User: The target is histidine phosphotransferase: MGILEQLERDYELEEIERFLYFFRSLCDILEPLIVKLSSNSEKYKEALRDLEQNIHNVVWAAKRLNLEELVNFGTFCEEITKQALKFEGPASEEFTDWMLLISDQFEKYCCSYENDDTVLAIFNPLIANVPDKISQ

The starting minibinder is: MDEDEEDEEIVRRKLLVVVMLANLRARIKHGIATEEQVDFYAELLPEIEEARALIREWREERRQ

Predicted complex (target, then binder):
């Protein structure tokens, strides 16, 4: 039985649809926001705050559905955005590339739900190498 | 490195361990873990007792 089918048995359709909407929305805006992070210092903090808010929306919806694995990943990503807000930007090349790995991971997780997979996609081990330098 | 930067690195590591451990646990539980995946997690989580126990159990079952 896939994860989405199980959710449909345990939760209201509206809650599930809101979660999927927030999550797909996050996935669609991630790369544009990463481009803004790397563009210049004026856009850096704005992009991080937008990113943080969108990740928060997904985490909030995921908590309501008891999606612990996604909540854990989203919480990790929220912490990264919080730490990155200490800097003036633009994002370093290393941090930009690493954030693209984050974007890919969110997309793979989102597809896991949309395709009704039994388990979320494997966690990309390259994400474990958090860059030393966040800002230029 | 000052004290705030060290604390931030510790927080990041703790959260990341939770993410990786949950993924490992789920994949073993559902019987879709591969040896390659388990080897990655063994390398990434060498100090985590729960991960070591899960991996040991998984490897023992495969000998049968």

Model: Every structure here, and every gain, loss or tie in binding, is computed rather than measured.

User: Does the binder edit A22→R weaken or strengthen binding?

Model: It strengthens predicted binding. On the binder's first helix, A22 only grazes target E69 and N72. Arginine reaches target E68 and E69 and forms a salt bridge with E68, so its charge probably suits this acidic patch. Although binder E8 loses contact with target Q83, the edit enters the working design.

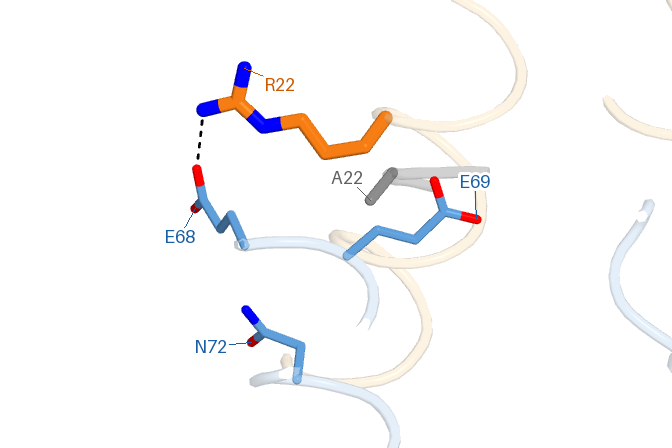
A22→R beside target E68, E69 and N72, with the old side chain gray, the new one orange and target residues blue. In every panel, a dashed line is a polar contact in that particular model; the text counts only contacts that most of the models share.

User: Is it fair to say that adding I32→L outperforms the working design?

Model: Yes, it is predicted to, and L32 is kept alongside R22. In the binder's loop, isoleucine touches target T118 and V119, while leucine touches only V119. The benefit may be indirect, since binder N23 gains hydrogen bonds to target E69 and the F123 backbone.

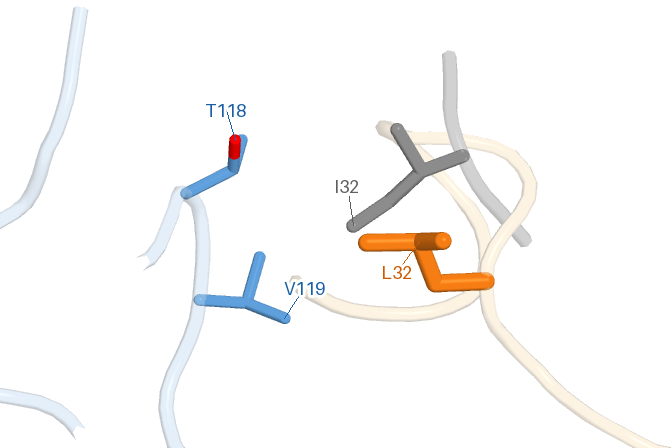
I32→L beside target T118 and V119.

User: Does L15→S improve binding?

Model: No, predicted binding worsens. L15, on the first helix, rests against target N72, T75 and F76. Small, polar serine loses T75 and probably covers the F76 ring less well.

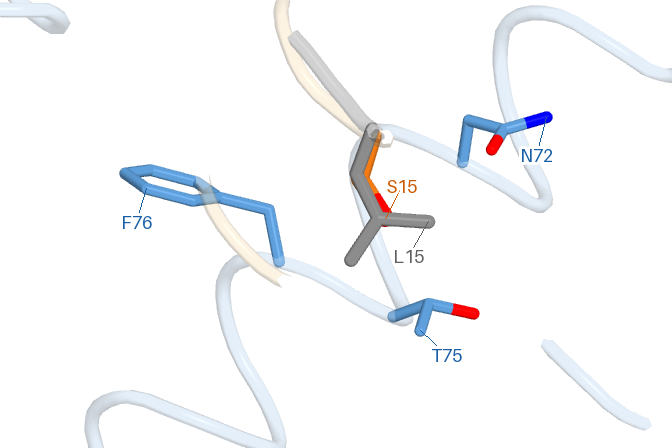
L15→S beside target N72, T75 and F76.

User: Suppose someone swaps in N23→Q. Is that an upgrade?

Model: No, a large predicted downgrade. N23, on the first helix, hydrogen-bonds to target E69 and the backbone of A121 and F123. Glutamine keeps these bonds but loses the one from its own backbone to E69. Its extra length may displace the second helix, where binder Q37, F40 and Y41 all lose contacts.

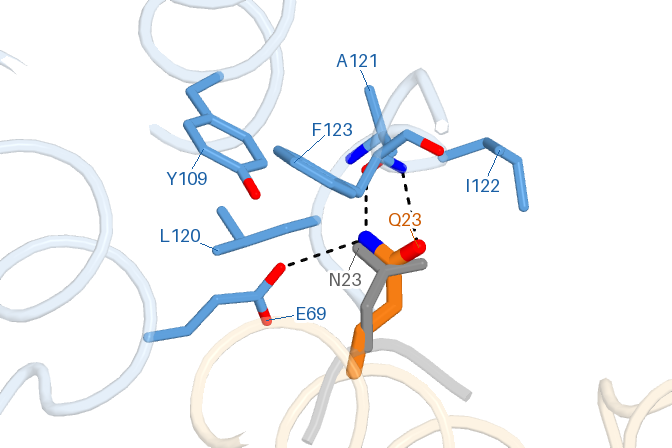
N23→Q among target E69, A121, I122 and F123.

User: Does L15→N weaken or strengthen binding?

Model: It sharply weakens predicted binding. No reliable bound arrangement emerges, so the new contacts are unknown. A polar amide may be a poor substitute for leucine against target F76.

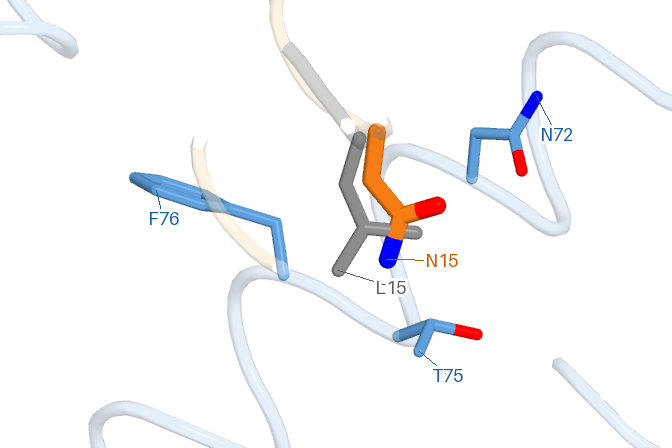
L15→N beside target N72, T75 and F76.

User: Is it correct that Q37→R outperforms the working design?

Model: No, it is predicted to do far worse. Q37, on the second helix, lies against target I122. A longer, charged side chain may fit poorly there, but the modelled complex is too uncertain to tell.

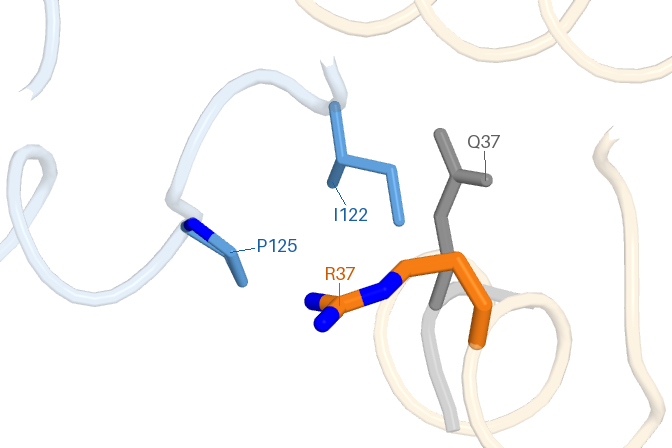
Q37→R laid onto the earlier design's pose, near target I122 and P125.

User: Does N23→R improve binding?

Model: No, computed binding is much worse, and the binder cannot be placed with confidence. Arginine is presumably too long to reproduce asparagine's hydrogen bonds to the target backbone.

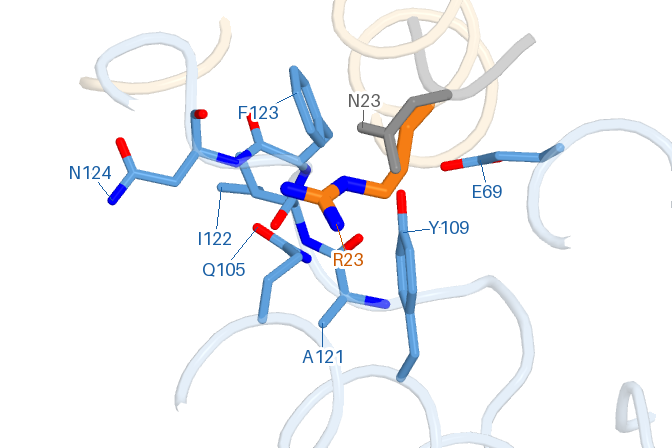
N23→R laid onto the earlier design's pose, near target E69, Y109, A121 and F123.

User: Would V19→L be an upgrade?

Model: No, a steep predicted downgrade. V19, on the first helix, sits against target N72, F73 and F123. Leucine keeps these and adds E69, but binder V18 loses target E68 and N72, and binder N23 loses its backbone bond to E69. The extra bulk seems to push its neighbors away.

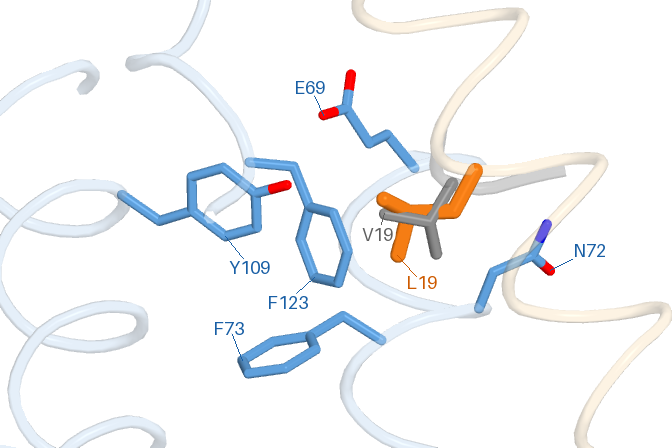
V19→L among target E69, N72, F73 and F123.

User: Does F40→W weaken or strengthen binding?

Model: It greatly weakens modelled binding. F40, on the second helix, covers target P125 and L126, whereas tryptophan keeps only P125. Binder Q37 and Y41 lose contacts while R52 and W58 gain others, suggesting that the bigger ring shifts how the binder sits.

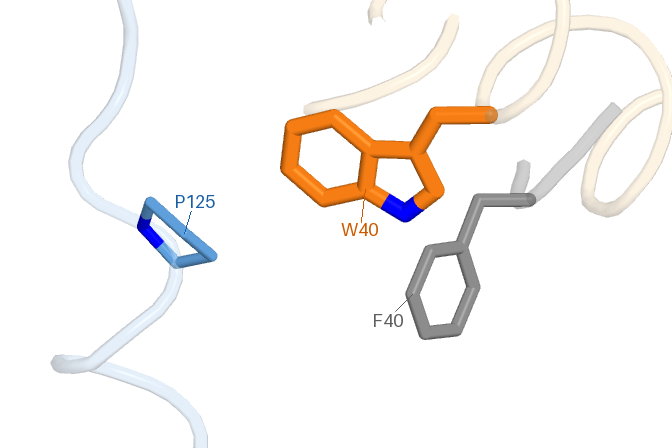
F40→W near target P125, with the old binder laid onto the new pose.

User: Does the L15→I variant outperform the working design?

Model: No, it falls far short in the predictions. Isoleucine keeps target N72 but loses T75 and F76, and binder V18 loses contacts too. It is as hydrophobic as leucine, so branching close to the backbone is the likely problem.

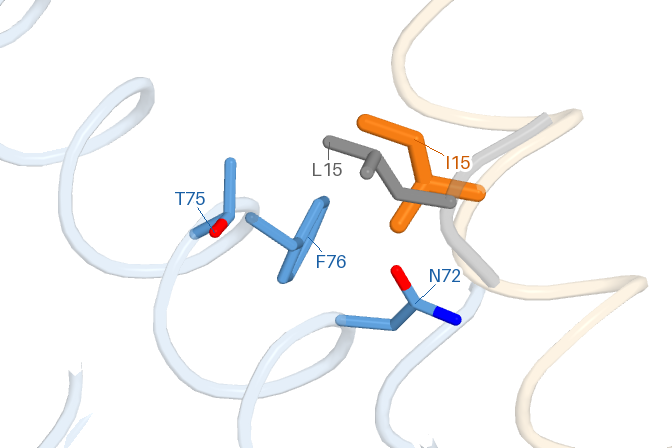
L15→I beside target N72, T75 and F76.

User: Does F40→I improve binding?

Model: No, predicted binding is far worse. Isoleucine gives up target P125 and L126 and finds no lasting partner. Other contacts shift as they do with tryptophan, so phenylalanine's shape may help seat the second helix.

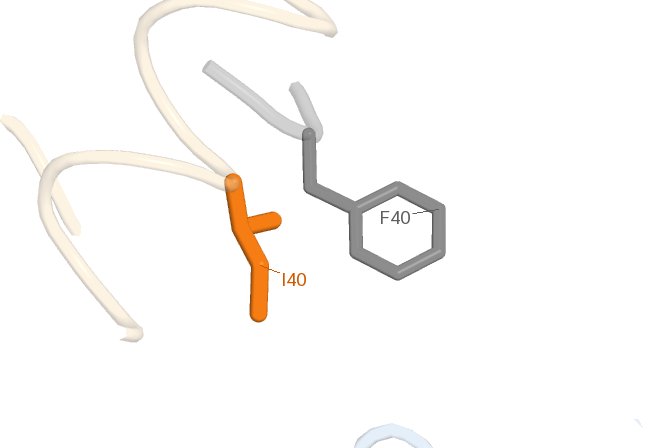
F40→I with the old binder laid onto the new pose and no target residue near enough to draw.

User: Suppose someone reverts with R22→A. Is that an upgrade?

Model: No, a predicted downgrade. The salt bridge to target E68 disappears, and alanine only brushes E69 and N72. Arginine thus appears to remain useful with binder L32 present.

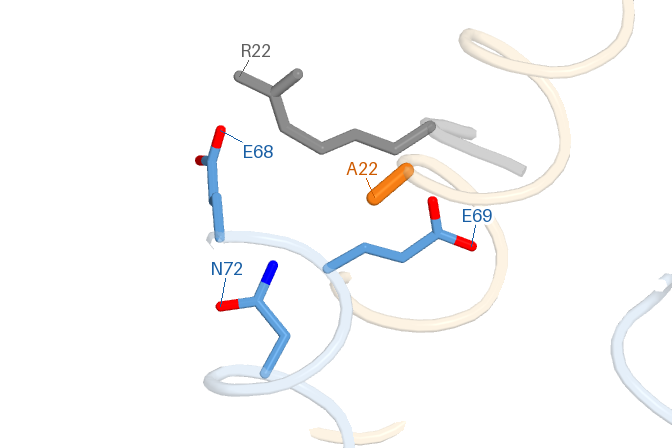
R22→A beside target E68, E69 and N72.

User: Does N23→T weaken or strengthen binding?

Model: It severely weakens computed binding. Threonine touches only target I122, losing the hydrogen bonds to E69, A121 and F123. It probably lacks the reach and amide geometry to link them.

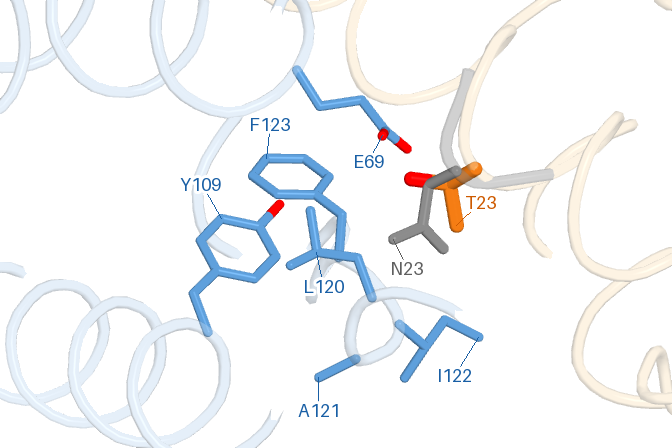
N23→T among target E69, A121, I122 and F123.

User: Is it fair to say that L44→V outperforms the working design?

Model: No, predicted binding is on par, so L44 stays. Either side chain reaches target P125 from the second helix, which may explain why the smaller one is tolerated.

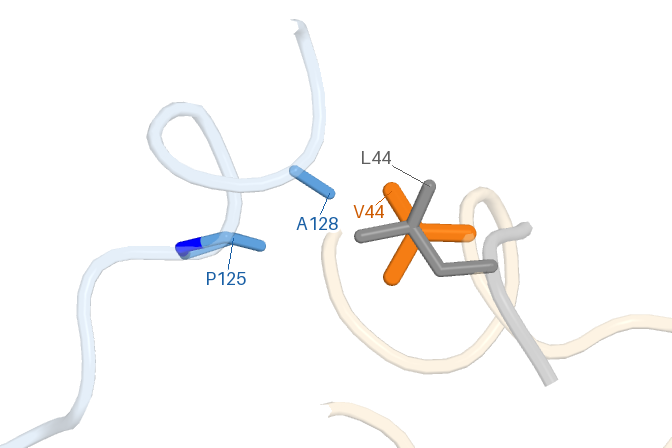
L44→V beside target P125 and A128.

User: Does L32→T improve binding?

Model: No, it is expected to make binding much worse. Leucine nestles against target V119, which threonine hardly reaches, and binder H30 loses target T118. The loop seems to need a larger nonpolar side chain here.

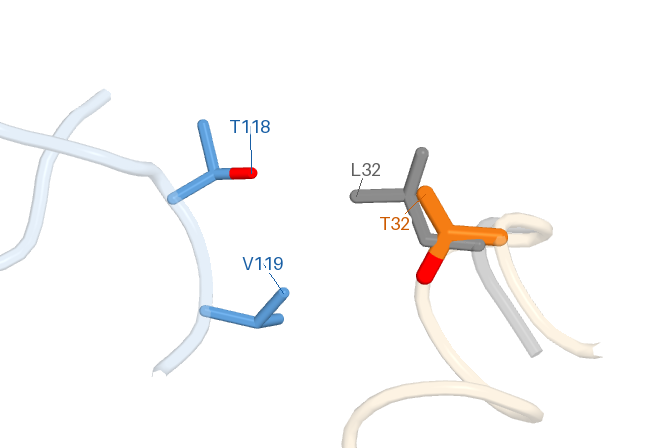
L32→T beside target T118 and V119.

User: Would swapping in L16→F be an upgrade?

Model: No, a major predicted downgrade. L16, on the first helix, fits among target F76, F123 and A128. Phenylalanine holds no consistent contact, and binder E8, R12 and L15 also lose interactions. The ring is probably too large for that space.

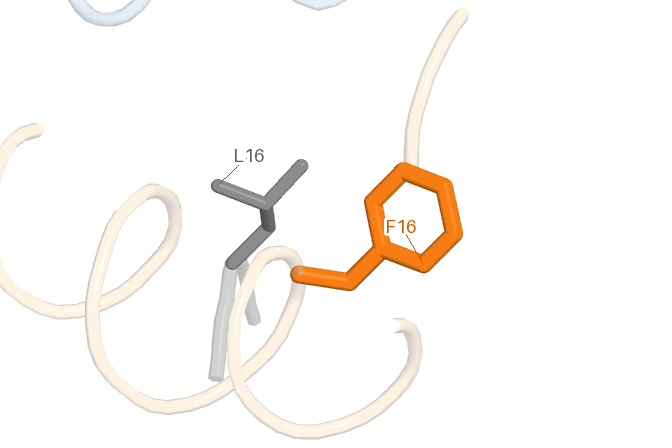
L16→F with the old binder laid onto the new pose and no target residue near enough to draw.

User: Does L15→F weaken or strengthen binding?

Model: Neither; predicted binding holds about steady, and L15 stays. Phenylalanine preserves leucine's contacts with target N72, T75 and F76, apparently supplying the nonpolar reach that serine, asparagine and isoleucine lack.

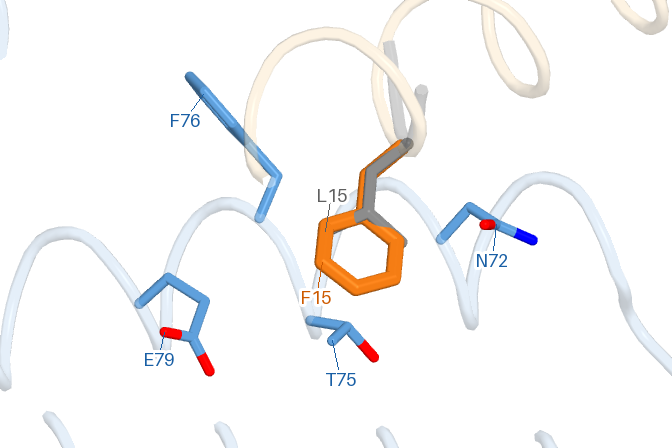
L15→F beside target N72, T75, F76 and E79.

User: Which design is best overall?

Model: The one carrying A22→R/I32→L, which is predicted to bind far better than the start and has a confidently modelled interface: MDEDEEDEEIVRRKLLVVVMLRNLRARIKHGLATEEQVDFYAELLPEIEEARALIREWREERRQ

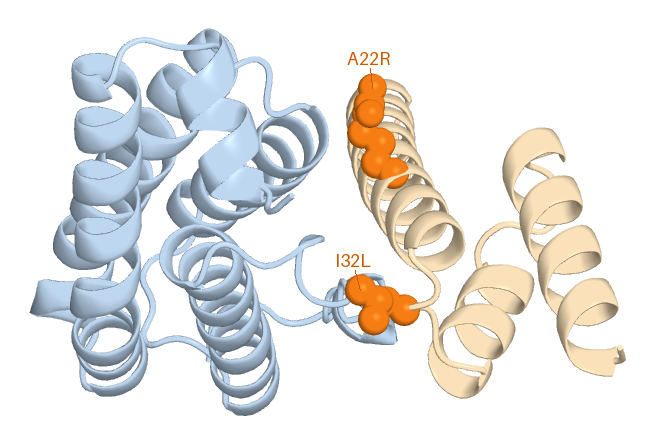
The final complex, with the target pale blue, the binder pale orange and the side chains from A22→R/I32→L as orange spheres.

User: What does this target want from a binder?

Model: The predictions favor a closely fitted nonpolar face on the binder's first helix, against target F73, F76 and F123: leucine or phenylalanine at 15, leucine at 16 and compact valine at 19. Beside it, they favor arginine at 22 to pair with target E68, and asparagine at 23 to link target E69 with the backbone of A121 and F123.

Beyond that helix, they favor binder L32 against target V119, binder Q37 against target I122, and binder F40 over target P125 and L126. Binder position 44 accepts leucine or valine.

They argue against extra bulk at binder positions 16 and 19, small polar residues at 15 and 32, isoleucine at 15, arginine at 37, tryptophan or isoleucine at 40, and replacing N23, even with closely related glutamine.